# Nanobody variants against a bacterial DUF1330 domain-containing protein

The nanobody covers a patch of helix and neighboring strands on its target, a bacterial DUF1330 domain-containing protein. Phenylalanines lie beside charged side chains on this surface.

Target sequence: MTDLPVHVVANFTVQDAAKYREYEKGFFPILKKHGGEFITFDDSSVTFEGAAPPEGRIVLLKFPSQQAATAWYDDPDYQALSEHRRAGTTLNFLTMVHSIAPRN

Starting nanobody sequence: EVQLVESGGGLVQPGGSLTLSCAASGFTFSEWNMAWYRQAPGKKRELVAFISFDGSTLYMDSVKGRFTISRDNAKNSVYLQMNSLRAEDTAVYYCAAYDFAFGKSSWGQGTLVTVSS

In silico complex, binder last:
């Protein structure tokens, strides 16, 4: 396991705003607990090429390590909170992306 | 009509302090997330600080420990306390508001902060 930061990319459409807001209420404290950083969200992404453009929201998070991101996802509090997200969104993916190690 | 009006910008010496304010209207402020962005000449606009509707905060690395974002839901306002200012903090600062649940956003017109000897 490397100590390199990782990013988490999510793509989803909000189907029920009230349910999504319940997810949002607890999201940031749990993110912070695991050292996660909210990088951006985008509802108007521009796809230059590809047969399967993302639909809906892109969210980008950063964690100090793969272990931190995994601990975040596996946190029972996050999983309980995520039931609101699952009920309120159509999720295309929630994916961890590794960093390339620095040269030298 | 959603409106965000920034104030508090100006000229300050290095090491000095400023407080930026953003007065919001036209939406349910307590349900929206707020942010400060800045854009220096010749640079891309960058997120400086973010505060969620429940009060959780995130900062860019270069301002951690020097800047503090806060909100006052009773006054429909968000603030950026900027301490230990440096020349590289010179920029136009923009207030931004986001309702993530409904996918809505709004931006202010910006307030200029100049840090110069």
């Amino acid at each position: 396991m490397t100590d390199l930061p990782v990013h988490v990319v999510a793509n989803f459409t909000v189907q029920d705003a009230a349910k999504y807001r319940e997810y949002e209420k607890g999201f940031f404290p749990i993110l912070k607990k695991h050292g996660g950083e909210f990088i951006t969200f985008d509802d108007s992404s521009v796809t230059f090429e590809g047969a399967a453009p993302p639909e809906g929201r892109i969210v980008l998070l950063k964690f100090p390590s793969q272990q931190a991101a995994t601990a975040w996802y596996d946190d029972p509090d996050y999983q309980a909170l995520s039931e609101h997200r699952r009920a309120g969104t159509t999720l295309n993916f929630l994916t961890m992306v590794h960093s390339i190690a620095p040269r030298n | 009509e959603v409106q965000l009006v920034e104030s508090g910008g100006g000229l300050v010496q290095p090491g000095g302090s400023l407080t930026l304010s953003c007065a919001a209207s036209g939406f349910t402020f307590s349900e929206w997330n707020m942010a400060w962005y800045r854009q220096a000449p010749g640079k891309k606009r960058e997120l400086v600080a973010f505060i969620s509707f429940d009060g959780s905060t995130l900062y860019m690395d270069s301002v951690k420990g020097r800047f503090t974002i806060s909100r006052d839901n009773a006054k429909n306002s968000v603030y950026l306390q900027m301490n230990s200012l440096r020349a590289e903090d010179t920029a136009v600062y923009y207030c931004a508001a986001y309702d993530f649940a409904f996918g809505k956003s709004s931006w202010g017109q910006g307030t200029l902060v100049t840090v110069s000897s």

All structures here are predictions, and the binding outcomes are computed from them rather than measured. Residues are numbered sequentially along each chain, not by an antibody scheme. Each mutant is built on and compared with the template, the best design so far.

## CDR2 and CDR3 on the helix and aromatic patch

S52M lengthens the binder's Ser52, a CDR2 residue that rests against target Phe28. The replacement is likely a setback. The mutant has no reliable pose, so crowding by methionine is only a possible explanation.

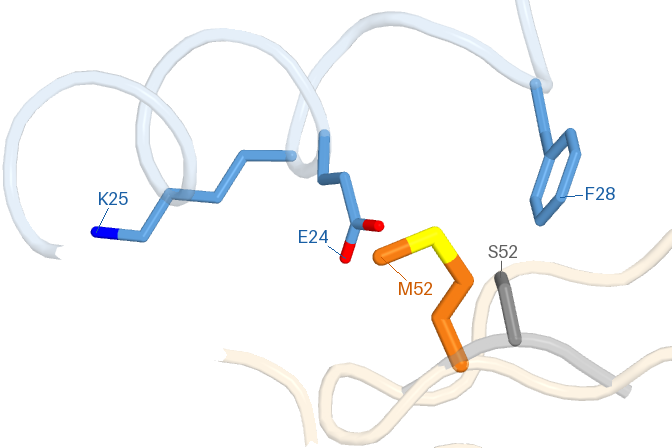
S52M beside target Glu24, Lys25 and Phe28, with the old side chain gray, the new one orange and target residues blue. In every panel, a dashed line is a polar contact in that particular model; the text counts only contacts that most of the models share.

F100Y adds a hydroxyl to Phe100 in CDR3, which contacts target Glu24, Phe28, Phe38 and Phe41 and hydrogen-bonds through its backbone to target Arg57. As a variant of the template, F100Y is predicted to be a far weaker binder. Its placement is uncertain, but this largely aromatic site may have neither room nor a partner for a hydroxyl.

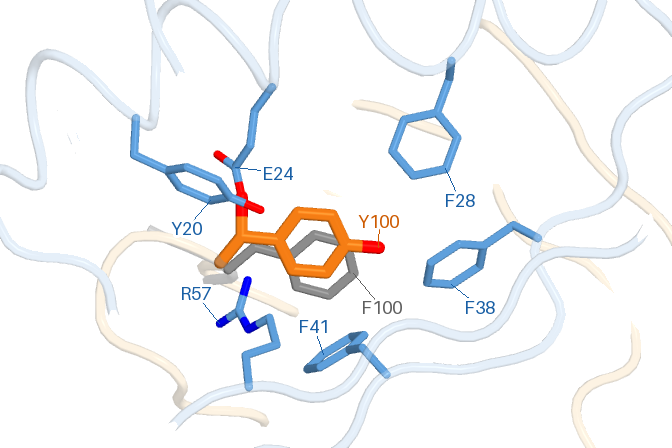
F100Y among target Phe28, Phe38, Phe41 and Arg57.

A101D puts an acid in place of CDR3 Ala101, which sits against target Ala17 and Arg21. It appears to impair modelled binding severely. No dependable pose emerges to show whether size or charge is responsible.

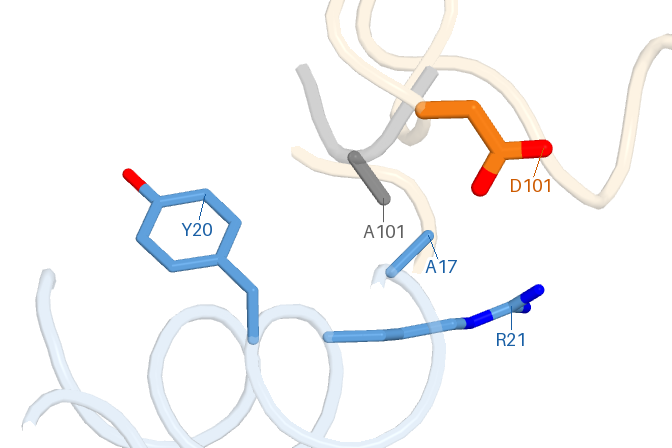
A101D near target Ala17, Tyr20 and Arg21.

F53W/Y98G enlarges CDR2 Phe53, which lies on target Glu24 and Lys25, and removes the side chain of CDR3 Tyr98, which meets target Phe41. With both, the binder is predicted to bind far less tightly. The new contacts are unresolved, and this mutant alone cannot separate added bulk from a lost ring.

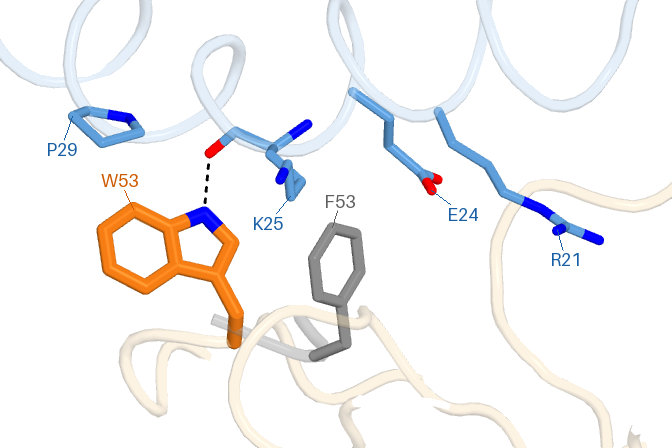
F53W near target Arg21, Glu24, Lys25 and Pro29.

A101Y places a large ring where the binder's alanine methyl meets target Ala17 and Arg21. Predicted binding trails far behind that of the template. The model finds no convincing arrangement, perhaps because the space against the helix is too shallow for tyrosine.

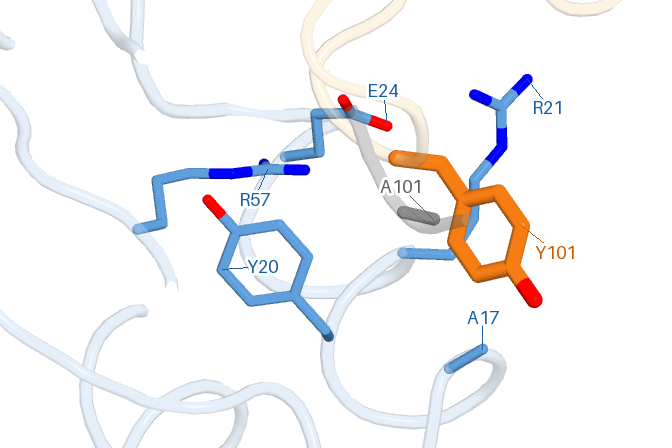
A101Y near target Ala17, Tyr20, Arg21 and Glu24.

F50Q/D54Y changes two CDR2 residues: Phe50, which leans on target Phe28 and Phe38, and Asp54, which only grazes target Lys25 and Pro29. For this variant, computed affinity falls steeply. Lost aromatic packing is a plausible cause, but the pose is uncertain and neither replacement is tested alone.

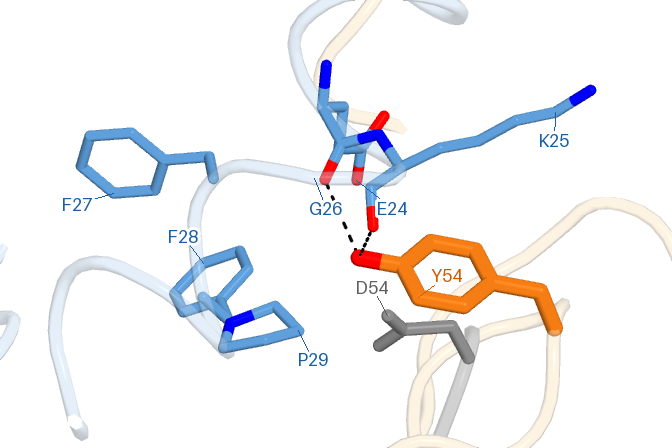
D54Y near target Lys25, Phe28 and Pro29.

F100W enlarges the CDR3 ring that lies among target Glu24, Phe28, Phe38 and Phe41. It is likely a step backward, and it yields no trustworthy pose. Since tyrosine also fares poorly, the site seems to select phenylalanine's size and shape, beyond aromatic character alone.

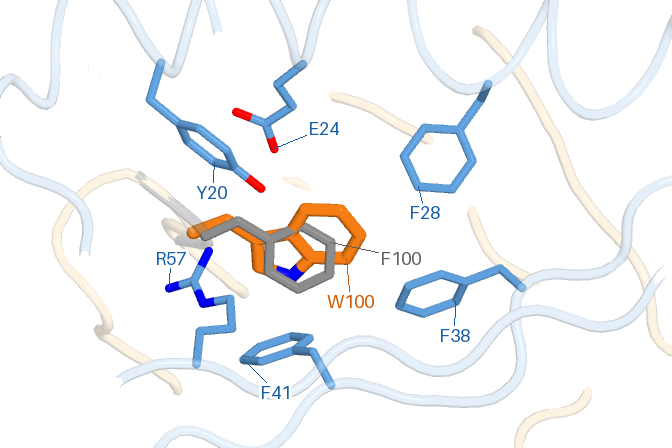
F100W among target Glu24, Phe28, Phe38 and Phe41.

F53W, now alone, widens the binder's ring over target Glu24 and Lys25. This variant is predicted to be a weaker binder than the template. Its contacts cannot be assigned, though the indole may be too bulky. The larger loss with F53W/Y98G suggests that Y98G adds harm in that pair.

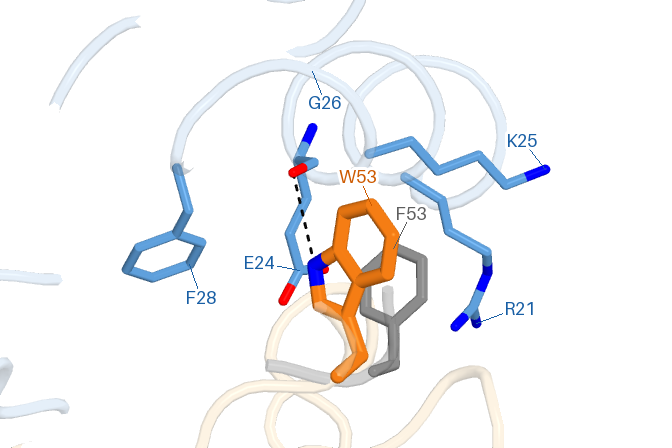
F53W beside target Glu24, Lys25 and Phe28.

F53L/F102E replaces two binder rings, Phe53 on target Glu24 and Lys25, and CDR3 Phe102 on target Ala17. The pair appears to improve modelled binding and becomes the template. Leu53 and Glu102 keep the old contacts, and Glu102 adds a salt bridge to target Arg21. Binder Asp54 settles against target Pro29, while binder Glu31 trades its backbone hydrogen bond to Arg21 for packing. Charge pairing or leucine's smaller bulk may help, but the credit cannot be divided.

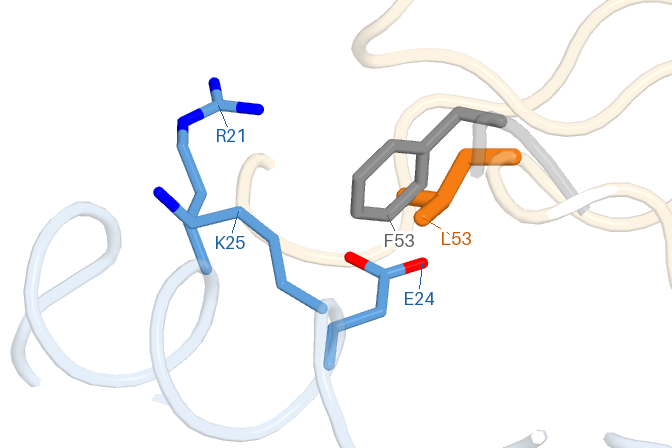
F53L beside target Arg21, Glu24 and Lys25.

## CDR2 between the helix and the strand

S52W puts an indole where the binder's small serine touches target Phe28. With it, the binder is expected to bind less tightly. Trp52 reaches both Phe28 and Phe38 of the target, but binder Phe50 and Phe100 lose Phe38, and binder Asp54 leaves target Pro29. The new ring seems to gain its contact by displacing others.

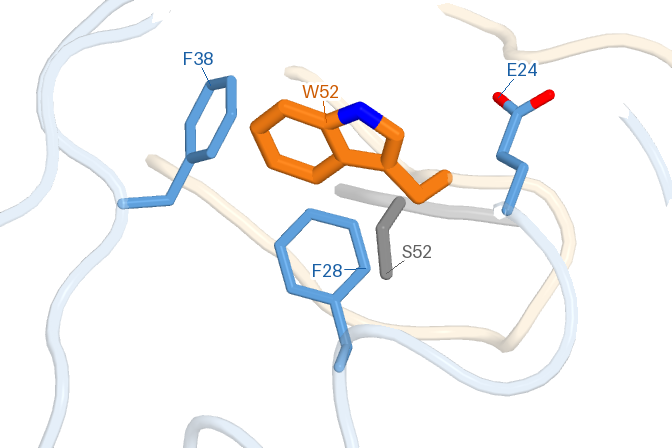
S52W near target Glu24, Phe28 and Phe38.

L58Q introduces an amide at CDR2 Leu58, which in this template rests on target Phe38. Predicted binding surpasses that of the template, and the replacement is carried forward. Gln58 lies against target Glu37 and Phe38 and hydrogen-bonds to the Phe38 backbone, while the backbone of binder Thr57 gains a hydrogen bond to target Lys32. These polar links may outweigh the packing lost between binder Tyr98 and target Phe41, and between binder Phe100 and target Phe38.

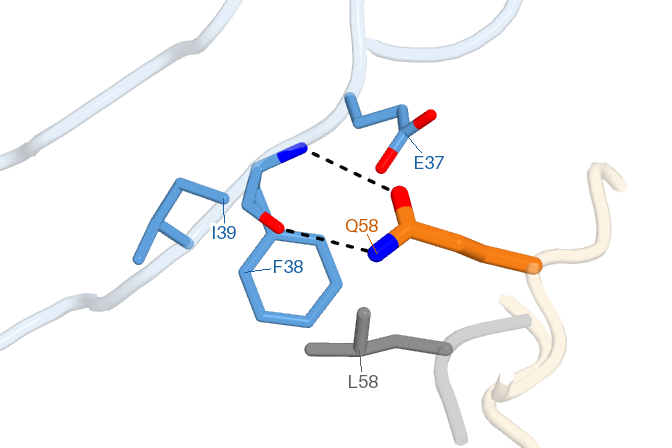
L58Q beside target Glu37, Phe38 and Ile39.

S56T adds a methyl to CDR2 Ser56, which touches target Phe28. For this variant, predicted affinity rises, making it the new template. Thr56 contacts target Lys32 as well as Phe28, and the binder's framework Lys64 forms a salt bridge with target Glu37. The methyl probably fills a little space while the hydroxyl is preserved.

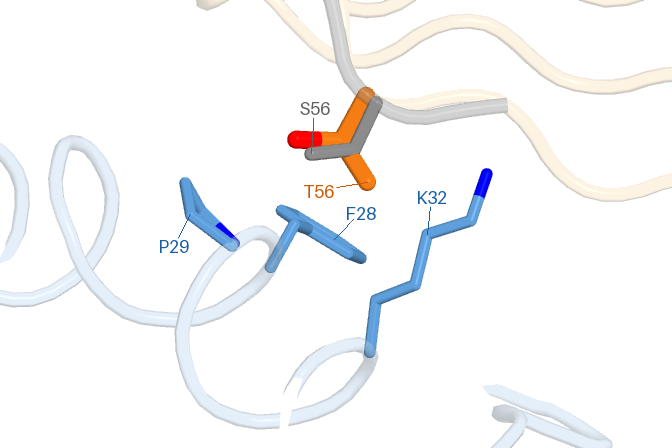
S56T beside target Phe28, Pro29 and Lys32.

## The loops along the charged helix

A101D, on the updated template, again replaces the binder's methyl against target Ala17 and Arg21. It is likely a major setback. Asp101 forms a salt bridge with Arg21, but loses Ala17 and sits near the negative charge of target Glu24. Binder Phe100 regains target Phe38, while the framework contacts from Leu47 to target Phe38 and from Lys64 to target Glu37 disappear. One salt bridge apparently cannot pay for repulsion and poor fit.

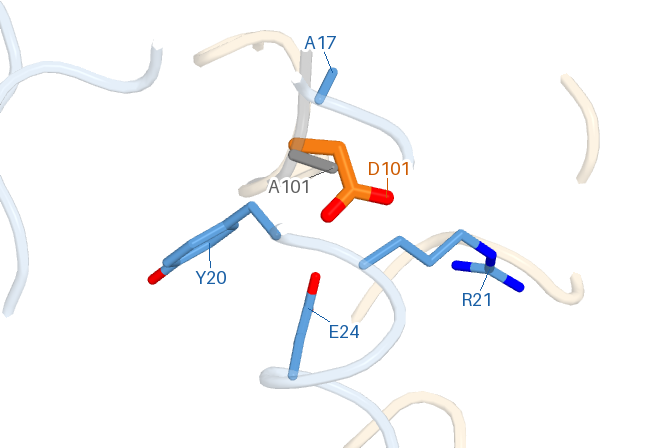
A101D among target Ala17, Arg21 and Glu24.

D54F/T57V makes two CDR2 positions hydrophobic. Asp54 only brushes target Lys25, while Thr57 hydrogen-bonds to target Lys32 through both backbone and side chain. The pair appears to impair computed binding. Phe54 now packs against Lys25, and Val57 keeps only the backbone bond. Losing the hydroxyl may cost more than the ring gains, although neither effect is isolated.

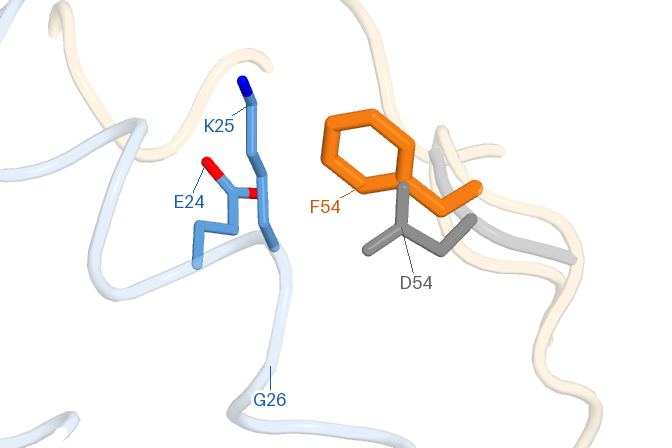
D54F beside target Glu24, Lys25 and Gly26.

F50D/A101S alters binder Phe50, on target Phe28 and Phe38, and binder Ala101, on target Ala17 and Arg21. With these replacements, the binder is predicted to bind much less tightly. Ser101 keeps its packing and adds hydrogen bonds to target Glu24 and the Arg21 backbone. Asp50 makes no lasting contact, binder Leu47 and Gln58 lose their packing against Phe38, and the binder's Lys64 salt bridge breaks. This pattern points toward the missing ring, but does not clear Ser101.

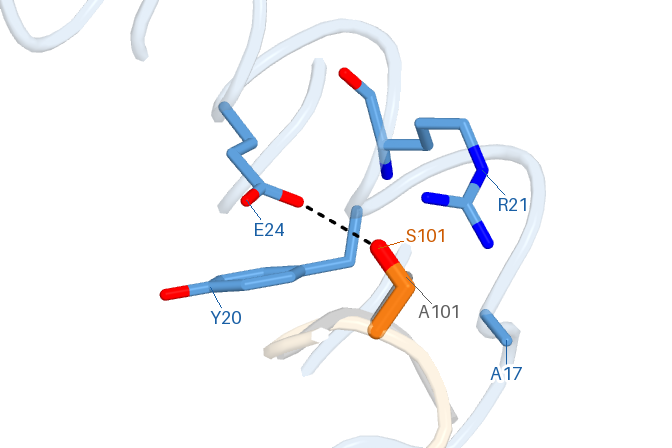
A101S among target Ala17, Tyr20, Arg21 and Glu24.

E31D shortens CDR1 Glu31, which lies against target Arg21 and forms a salt bridge with it. Predicted affinity stays about level, and the template is kept. Asp31 retains the packing without the bridge, which may be dispensable because binder Asp99 also pairs with Arg21.

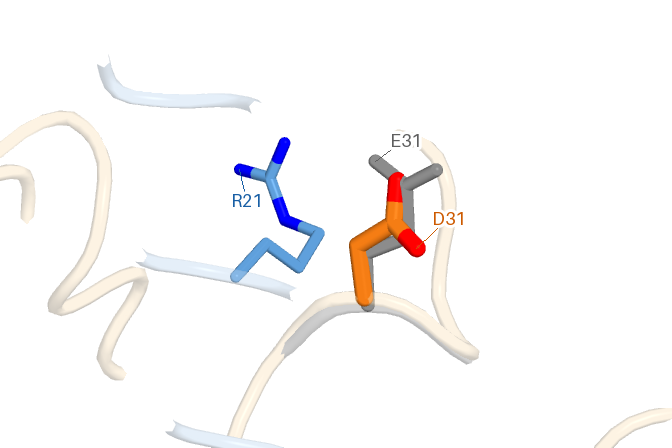
E31D beside target Arg21.

S52W again enlarges the serine touching target Phe28, now in a binder carrying Thr56 and Gln58. It is likely a large step backward. Trp52 contacts target Phe28 and Phe38, and binder Leu53 picks up target Lys25. However, binder Phe50 loses Phe28, binder Leu47 loses Phe38, and binder Thr57 loses its side-chain bond to target Lys32. Bulk here again seems to unseat neighboring contacts.

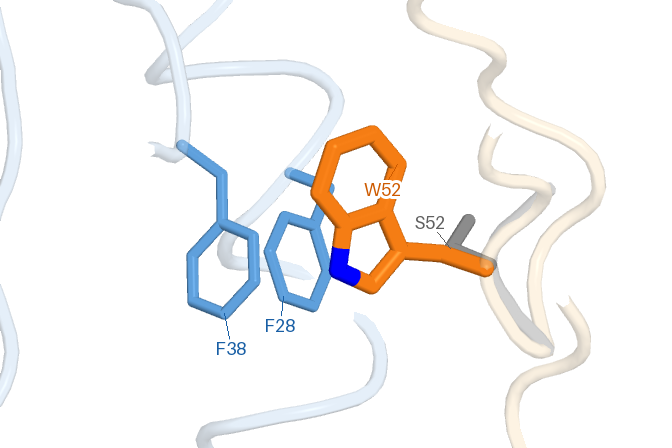
S52W beside target Phe28 and Phe38.

## The whole interface

The best design in the series carries F53L/S56T/L58Q/F102E. Its modelled interface is confident, and it is predicted to bind far better than the starting nanobody.

Final sequence: EVQLVESGGGLVQPGGSLTLSCAASGFTFSEWNMAWYRQAPGKKRELVAFISLDGTTQYMDSVKGRFTISRDNAKNSVYLQMNSLRAEDTAVYYCAAYDFAEGKSSWGQGTLVTVSS

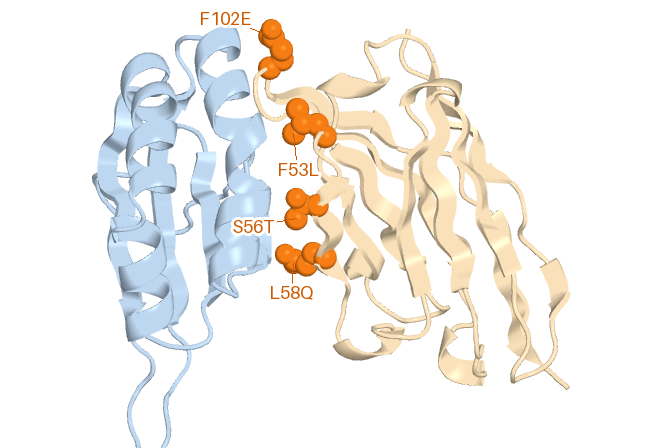
The final complex, with the target pale blue, the binder pale orange and side chains that differ from the start as orange spheres.

The predictions favor a binder that covers the target's aromatic patch with two phenylalanines: Phe50 on target Phe28 and Phe38, and Phe100 on target Phe28 and Phe41. Beside these they favor small side chains, serine at binder position 52 and alanine at 101.

At the edge, they favor polar side chains that pack or form hydrogen bonds: binder Thr56 and Thr57 at target Lys32, and binder Gln58 at the backbone of target Phe38. Binder Asn33 hydrogen-bonds to target Glu24, and binder acids at 31 and 99 face target Arg21, with either acid serving at 31. The binder's Leu53 and Glu102 are favored as a pair, although the Glu102 salt bridge does not persist in the final model.

On the binder, the predictions argue against bulk at 52, tryptophan at 53, larger rings at 100, and aspartate or tyrosine at 101. Polar residues at 50, glycine at 98 and hydrophobic residues at 54 and 57 also look unfavorable, though that evidence comes only from paired replacements.